Interviewer: What is the target, and where does the binder sit?

Designer: It is an NAD-dependent epimerase-dehydratase family protein from Paenibacillaceae, possibly a single domain. A 71-residue minibinder pairs with one of its strands and lays helices against the largely nonpolar surfaces nearby. All structures and binding effects here are computed, not measured.

Interviewer: The target sequence is: MNITIFGASGAIGQLVTQLALDHGDFVTAYVRNLKKISLKHPNLSLVQGELSNTTTIEKAIAESDVVISTKNFLRNMV

The starting binder is: FNLNGAAPPAGASPEKLRRFLELMEIIVREVPRRFGGPSEEDVRRWVEMSEEAMQMSRAERRRMVLRMLQQ

Predicted complex (target, then binder):
């Protein structure tokens, strides 16, 4: 599967990214600062981007089978 | 732990849906081990998300992703 992960540089985000890669999926990880993530994997693509960019979000939706936002994993309510 | 942080594939084939649910099960098991266990409500939301994945259109998936990213 092609998976897009937002917030991939956080502690939960890096764990989720690694779990997806170990599952055999392809991950595109969006991070605000590329320097905060050192994870490297053949199936991992790092993309610098912000959540306020509508074009970036629409591309992620169109190109991925799964979208995960890890910054919201600790919040249960809208 | 909040299952609202994942959007399943829209119009999914049975194979893609199975792989999605497999990954979500791994995440639900591993993340709480590192960062705290799931609540009873988190488990209910997992069940709801699985049901939504069975019926989700592309438009519904888009709306879910936008809602997720605004939280």

Each mutant is made from the best design so far, the reference, and compared with it. What does Phe1→Tyr + Glu41→Arg do?

Designer: Binder Phe1 rests on target Phe73, while Glu41 has no steady partner. Predicted affinity is about the same. Neither new residue holds a target contact, and the reference stays.

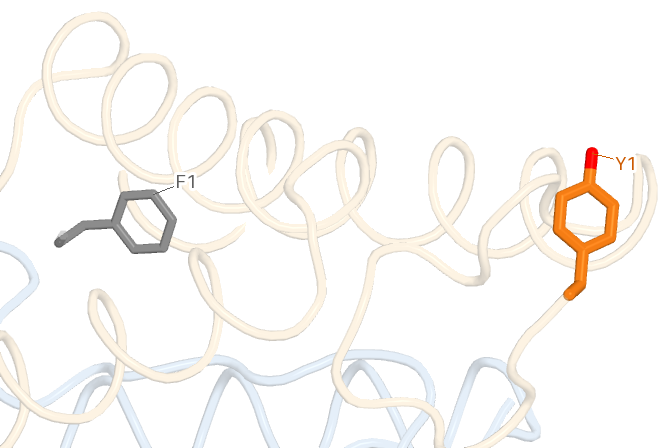
Phe1→Tyr, with the old binder overlaid on the new pose, the old side chain gray and the new orange; target residues, blue in close-ups, are too distant to appear. The close-ups each come from a single predicted structure, whose polar contacts are dashed; a bond that most other predictions lack is treated as absent in the text.

Interviewer: And Ala6→Ile?

Designer: This strand alanine grazes target Val67 and Ile68. The mutant scores level with the reference. Isoleucine reaches target Ile68 and Phe73, but the added packing brings no evident benefit.

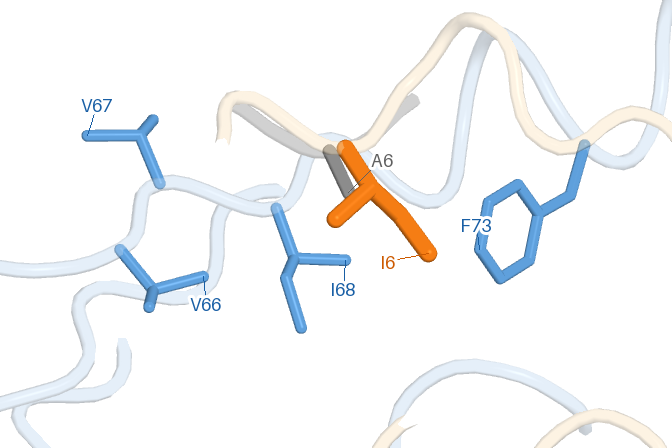
Ala6→Ile beside target Val66, Val67, Ile68 and Phe73.

Interviewer: What about Val31→Ile?

Designer: Val31, in the binder's first helix, brushes target Ile12, Leu15 and Val16. The modelled interaction is essentially unchanged, although the longer side chain settles against target Ile12 and Met77.

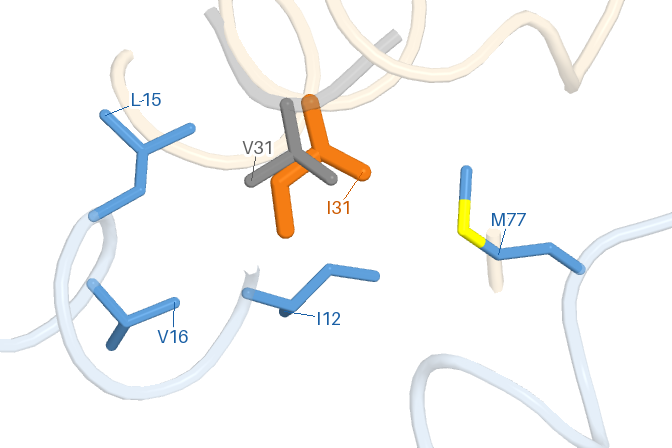
Val31→Ile with target Ile12, Leu15, Val16 and Met77.

Interviewer: How does Ala7→Ser + Glu30→Asp + Leu69→Tyr fare?

Designer: Ala7 pairs with the backbone of target Val67, Glu30 touches target Leu19, and Leu69 meets target Phe6, Leu51 and Ile57. There is no clear predicted gain or loss. Serine adds a hydrogen bond to Val67's backbone, aspartate keeps Leu19, and tyrosine trades Phe6 for target Ser69.

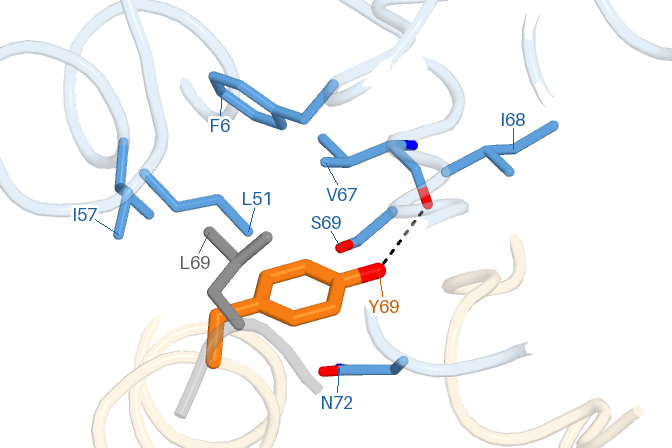
Leu69→Tyr among target Phe6, Leu51, Ile57 and Ser69.

Interviewer: And Gly5→Ile + Ala6→Ile + Arg62→Ile?

Designer: Gly5 pairs with the backbone of target Ser69, and Ala6 skims that strand. Arg62, in the binder's fourth helix, forms a salt bridge with target Glu58 and touches Ile61. Predicted affinity is higher, and this becomes the reference.

The strand pairing shifts by a residue: binder Asn4 and Ile6 now bond to target Ser69 and Val67, taking over from positions 5 and 7. Ile5 lies on target Ile68, Ile62 covers target Glu58, Ile61 and Ala62, and binder Phe1 moves to target Ile12. Isoleucine's branched, nonpolar side chain suits strands and may favor this alignment. Ala6→Ile was neutral alone, but the credit cannot be divided further.

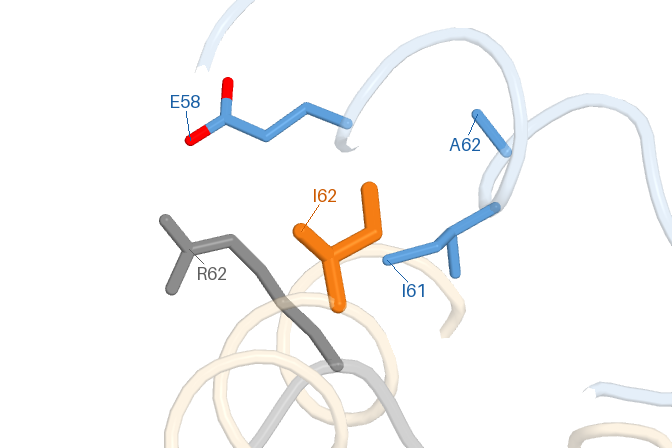
Arg62→Ile beside target Glu58, Ile61 and Ala62.

Interviewer: What happens with Asn2→His + Ile27→Asp + Arg58→Val?

Designer: Asn2 touches target Asn72, Ile27 lies near target Val16, Leu19 and Ile68, and Arg58 bonds to target Ala62's backbone. The predicted loss is large, and the binder cannot be placed reliably. Burying aspartate's charge among nonpolar residues is a plausible cause, though the other changes may contribute.

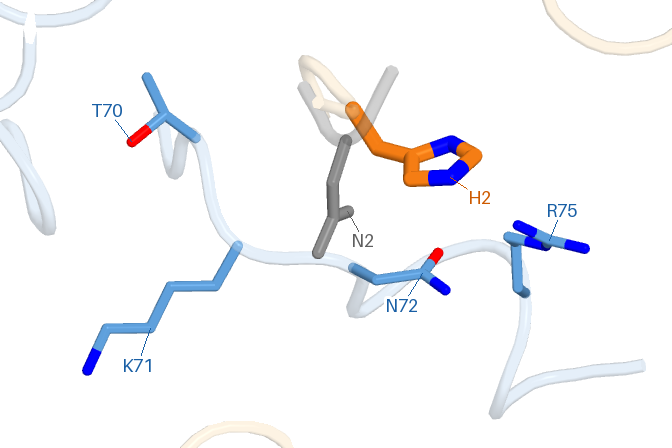
Asn2→His near target Thr70, Lys71, Asn72 and Arg75.

Interviewer: And Lys16→Glu?

Designer: Lys16, in the first helix, touches target Met1 and makes a salt bridge with target Asp65. Predicted affinity hardly moves. Glutamate puts like charges together, but binder Arg58 picks up a bridge to Asp65, which may compensate.

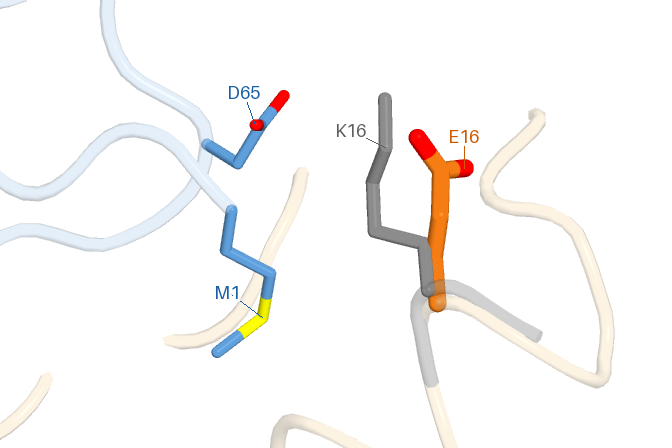
Lys16→Glu with target Met1 and Asp65.

Interviewer: What of Phe35→Leu + Gln55→Ser + Leu66→Arg?

Designer: Phe35 covers target Ala11, Ile12 and Leu15, Gln55 has no steady partner, and Leu66 meets target Thr54, Ile57 and Glu58. This scores about even with the reference. Leucine loses Ala11, while arginine gives up Ile57 and forms a salt bridge with Glu58, perhaps offsetting the lost packing.

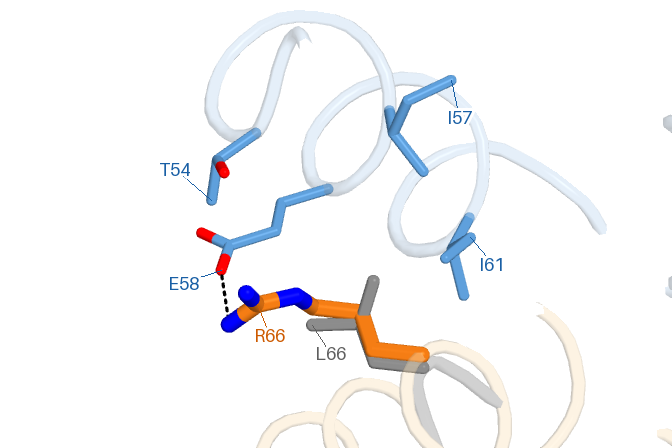
Leu66→Arg beside target Thr54, Ile57, Glu58 and Ile61.

Interviewer: How about Ile6→Arg + Glu22→Leu + Leu23→Glu?

Designer: Ile6 pairs with target Val67, Glu22 hydrogen-bonds to target His23, and Leu23 nestles against target Met1, Ala20 and His23. Predicted affinity is far lower, with no dependable bound arrangement. Putting charges at two nonpolar contact positions probably hurts, and leucine cannot make glutamate's side-chain hydrogen bond.

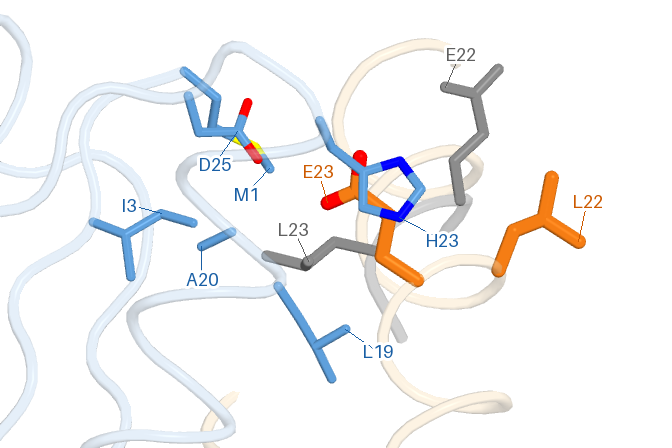
Leu23→Glu + Glu22→Leu near target Met1, Ala20, His23 and Asp25.

Interviewer: And Leu23→Ser + Leu66→Tyr?

Designer: Leu23 sits on that same patch around target Ala20, and Leu66 on target Thr54, Ile57 and Glu58. The modelled interaction gets weaker. Serine hydrogen-bonds to target His23 and Asp25, while binder Glu22 loses its bond to His23. Tyrosine keeps leucine's partners and bonds to Thr54's backbone. The new polar bonds may not repay the packing lost at position 23, though neither change is isolated.

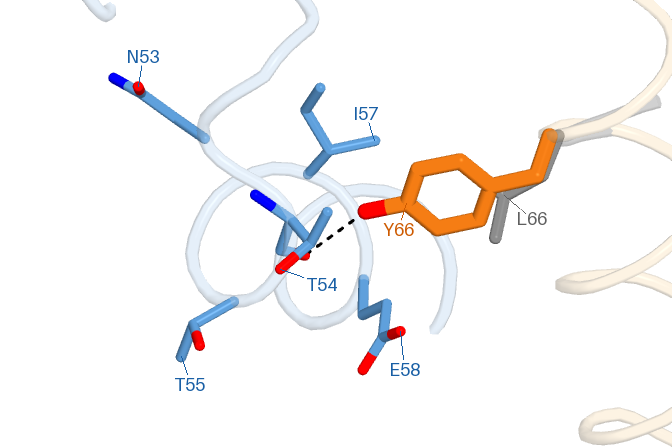
Leu66→Tyr with target Thr54, Ile57 and Glu58.

Interviewer: What does Val31→Ile + Val65→Ile do?

Designer: Val31 lightly touches target Leu15 and Val16, and Val65, in the fourth helix, rests on target Ile61. There is a predicted gain, so both changes are carried forward. Ile31 remains in marginal contact, whereas Ile65 spans target Ile61 and Val67. Since Val31→Ile was neutral on the starting design, better filling at position 65 seems the likelier cause.

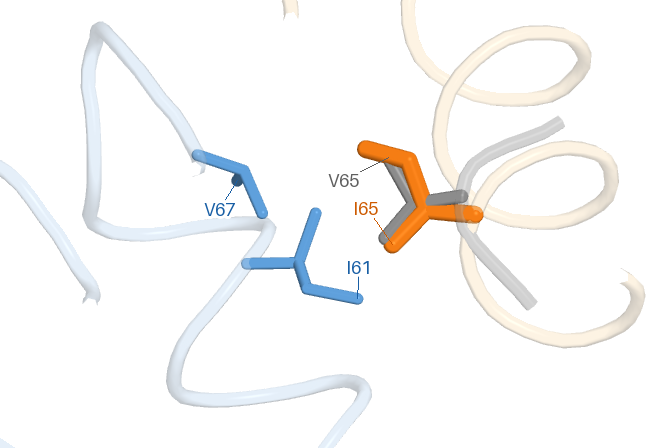
Val65→Ile beside target Ile61 and Val67.

Interviewer: And Phe20→Met + Ile65→Met?

Designer: Phe20, in the first helix, lies against target Met1 and Val66, and Ile65 against target Ile61 and Val67. The mutant scores far below the reference. Both methionines keep those partners, so the contacts explain little, although binder Arg61 loses its bond to target Asp65 and binder Leu66 leaves target Thr54. Flexible chains may fit less firmly than a ring or a branched side chain.

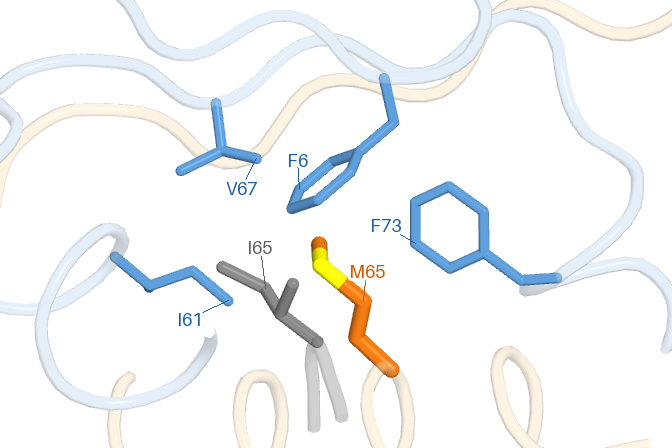
Ile65→Met among target Phe6, Ile61, Val67 and Phe73.

Interviewer: What about Phe1→Tyr alone?

Designer: In this reference, Phe1 rests on target Ile12. The modelled interaction gets stronger, making this the new reference. Tyrosine keeps Ile12 and shows no new hydrogen bond. Binder Ile27 gains target Val16, while binder Asn4 and Met68 leave target Phe73, so the reason is unclear. The earlier neutral result came alongside Glu41→Arg, in a design where Phe1 had a different partner, so context may matter.

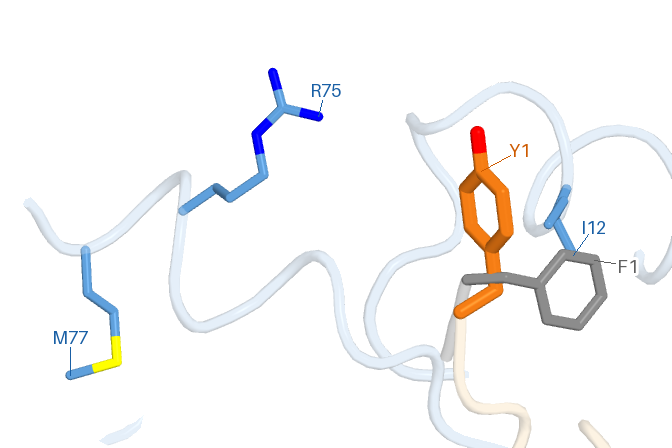
Phe1→Tyr with target Ile12, Arg75 and Met77.

Interviewer: How does Ile6→Met + Arg19→Phe + Leu69→Val fare?

Designer: Ile6 pairs with target Val67, and Leu69 touches target Phe6. Binder Arg19 lies on target Met1 and His23, bonds to His23's backbone and forms a salt bridge with Asp25. Predicted affinity is much lower. Met6 and Val69 retain their partners, but Phe19 keeps only the packing against His23. That points toward arginine's lost polar bonds, without clearing the other changes.

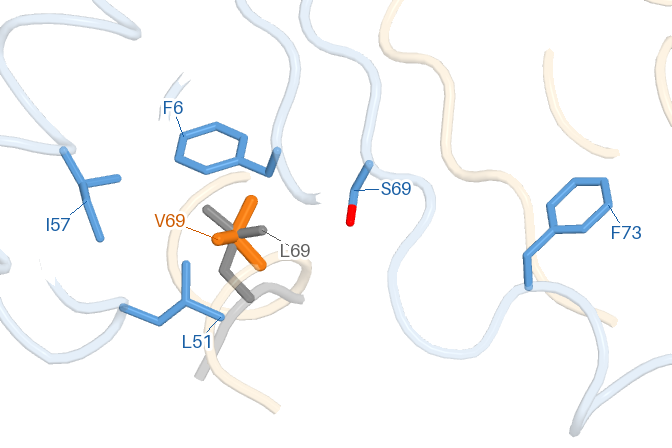
Leu69→Val near target Phe6, Leu51 and Ile57.

Interviewer: And Leu3→Val?

Designer: Leu3, on the binder's strand, grazes target Val16, Ile68, Ser69 and Thr70. The result is a predicted loss. Valine settles on Thr70, and binder Gln70 loses a hydrogen bond to target Thr54. The shorter chain may fill the space less well, but the local contacts do not show why.

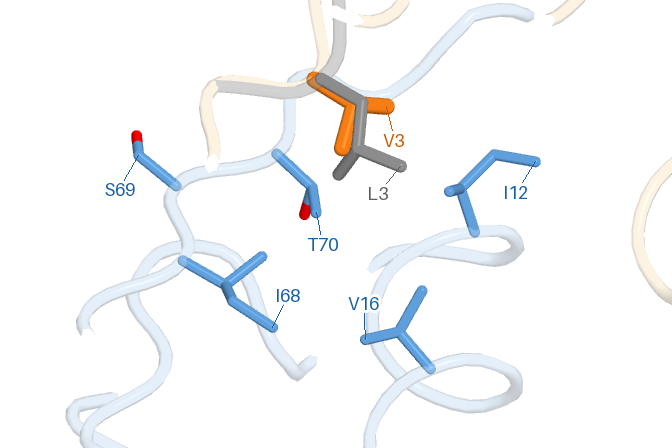
Leu3→Val with target Val16, Ile68, Ser69 and Thr70.

Interviewer: What happens with Ile5→Leu + Arg19→Gln + Ile31→Thr?

Designer: Ile5 lies on target Ile68, Arg19 engages target Met1, His23 and Asp25, and Ile31 brushes target Ile12 and Leu15. This scores below the reference. Leu5 only skims the target strand, Gln19 keeps just Met1, and Thr31 hardly reaches Leu15. Looser strand packing and the missing salt bridge could both contribute.

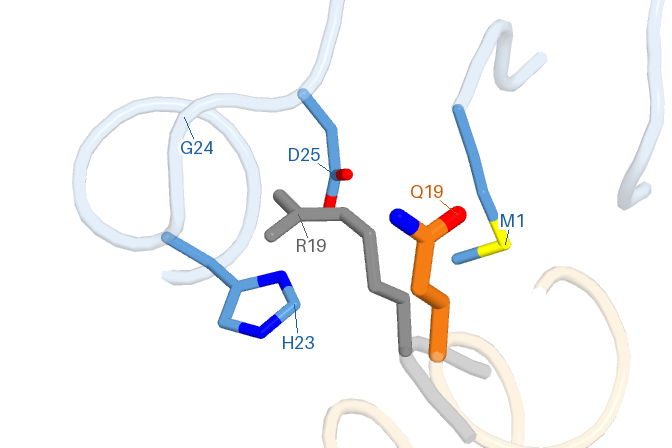
Arg19→Gln beside target Met1, His23, Gly24 and Asp25.

Interviewer: And Arg58→Phe?

Designer: Here Arg58 makes only glancing contact with target Ala62 and Ser64. The modelled interaction gets much weaker. The ring rests on Ala62, but binder Ile62 loses target Ile61, and binder Gln70 loses its bond to target Thr54. The ring may disturb how the fourth helix sits.

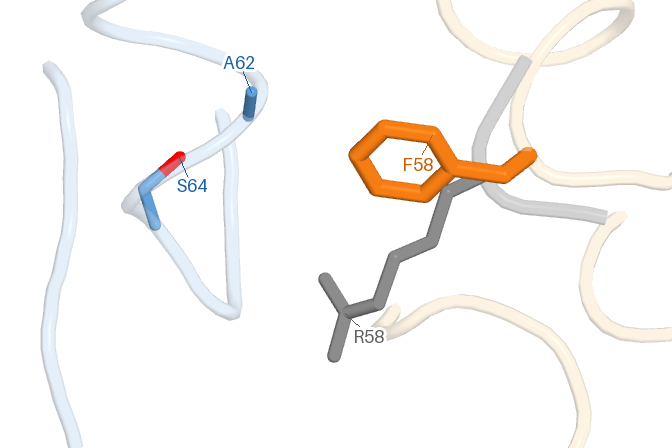
Arg58→Phe near target Ala62 and Ser64.

Interviewer: Which design comes out best overall?

Designer: The one carrying Phe1→Tyr + Gly5→Ile + Ala6→Ile + Val31→Ile + Arg62→Ile + Val65→Ile. Its predicted affinity is far higher than the starting binder's, and its interface is modelled with confidence.

Its sequence is: YNLNIIAPPAGASPEKLRRFLELMEIIVREIPRRFGGPSEEDVRRWVEMSEEAMQMSRAERIRMILRMLQQ

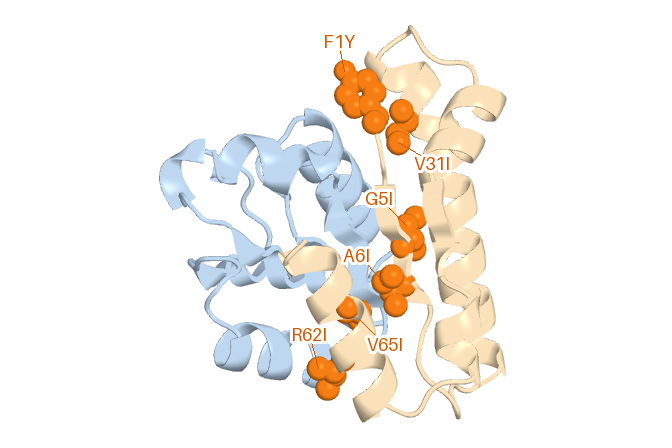
The final complex, with the target pale blue, the binder pale orange and the side chains that differ from the start as orange spheres.

Interviewer: So what does this target want from a binder?

Designer: The predictions favor a strand whose positions 4 and 6 pair with target Ser69 and Val67, with isoleucines at 5 and 6, leucine at 3, and Tyr1 against target Ile12.

On the binder's first helix, they favor nonpolar Phe20 against target Met1 and Val66, Leu23 against target Ala20, and Arg19 reaching target His23 and Asp25. On the fourth, they favor isoleucines at 62 and 65 around target Ile61, and arginine over phenylalanine at 58. Binder positions 16, 30, 35 and 66 appear more forgiving.

Mostly on the evidence of combined changes, the predictions argue against charges at binder positions 6, 23 and 27, serine at 23, methionines at 20 and 65, and replacing Arg19.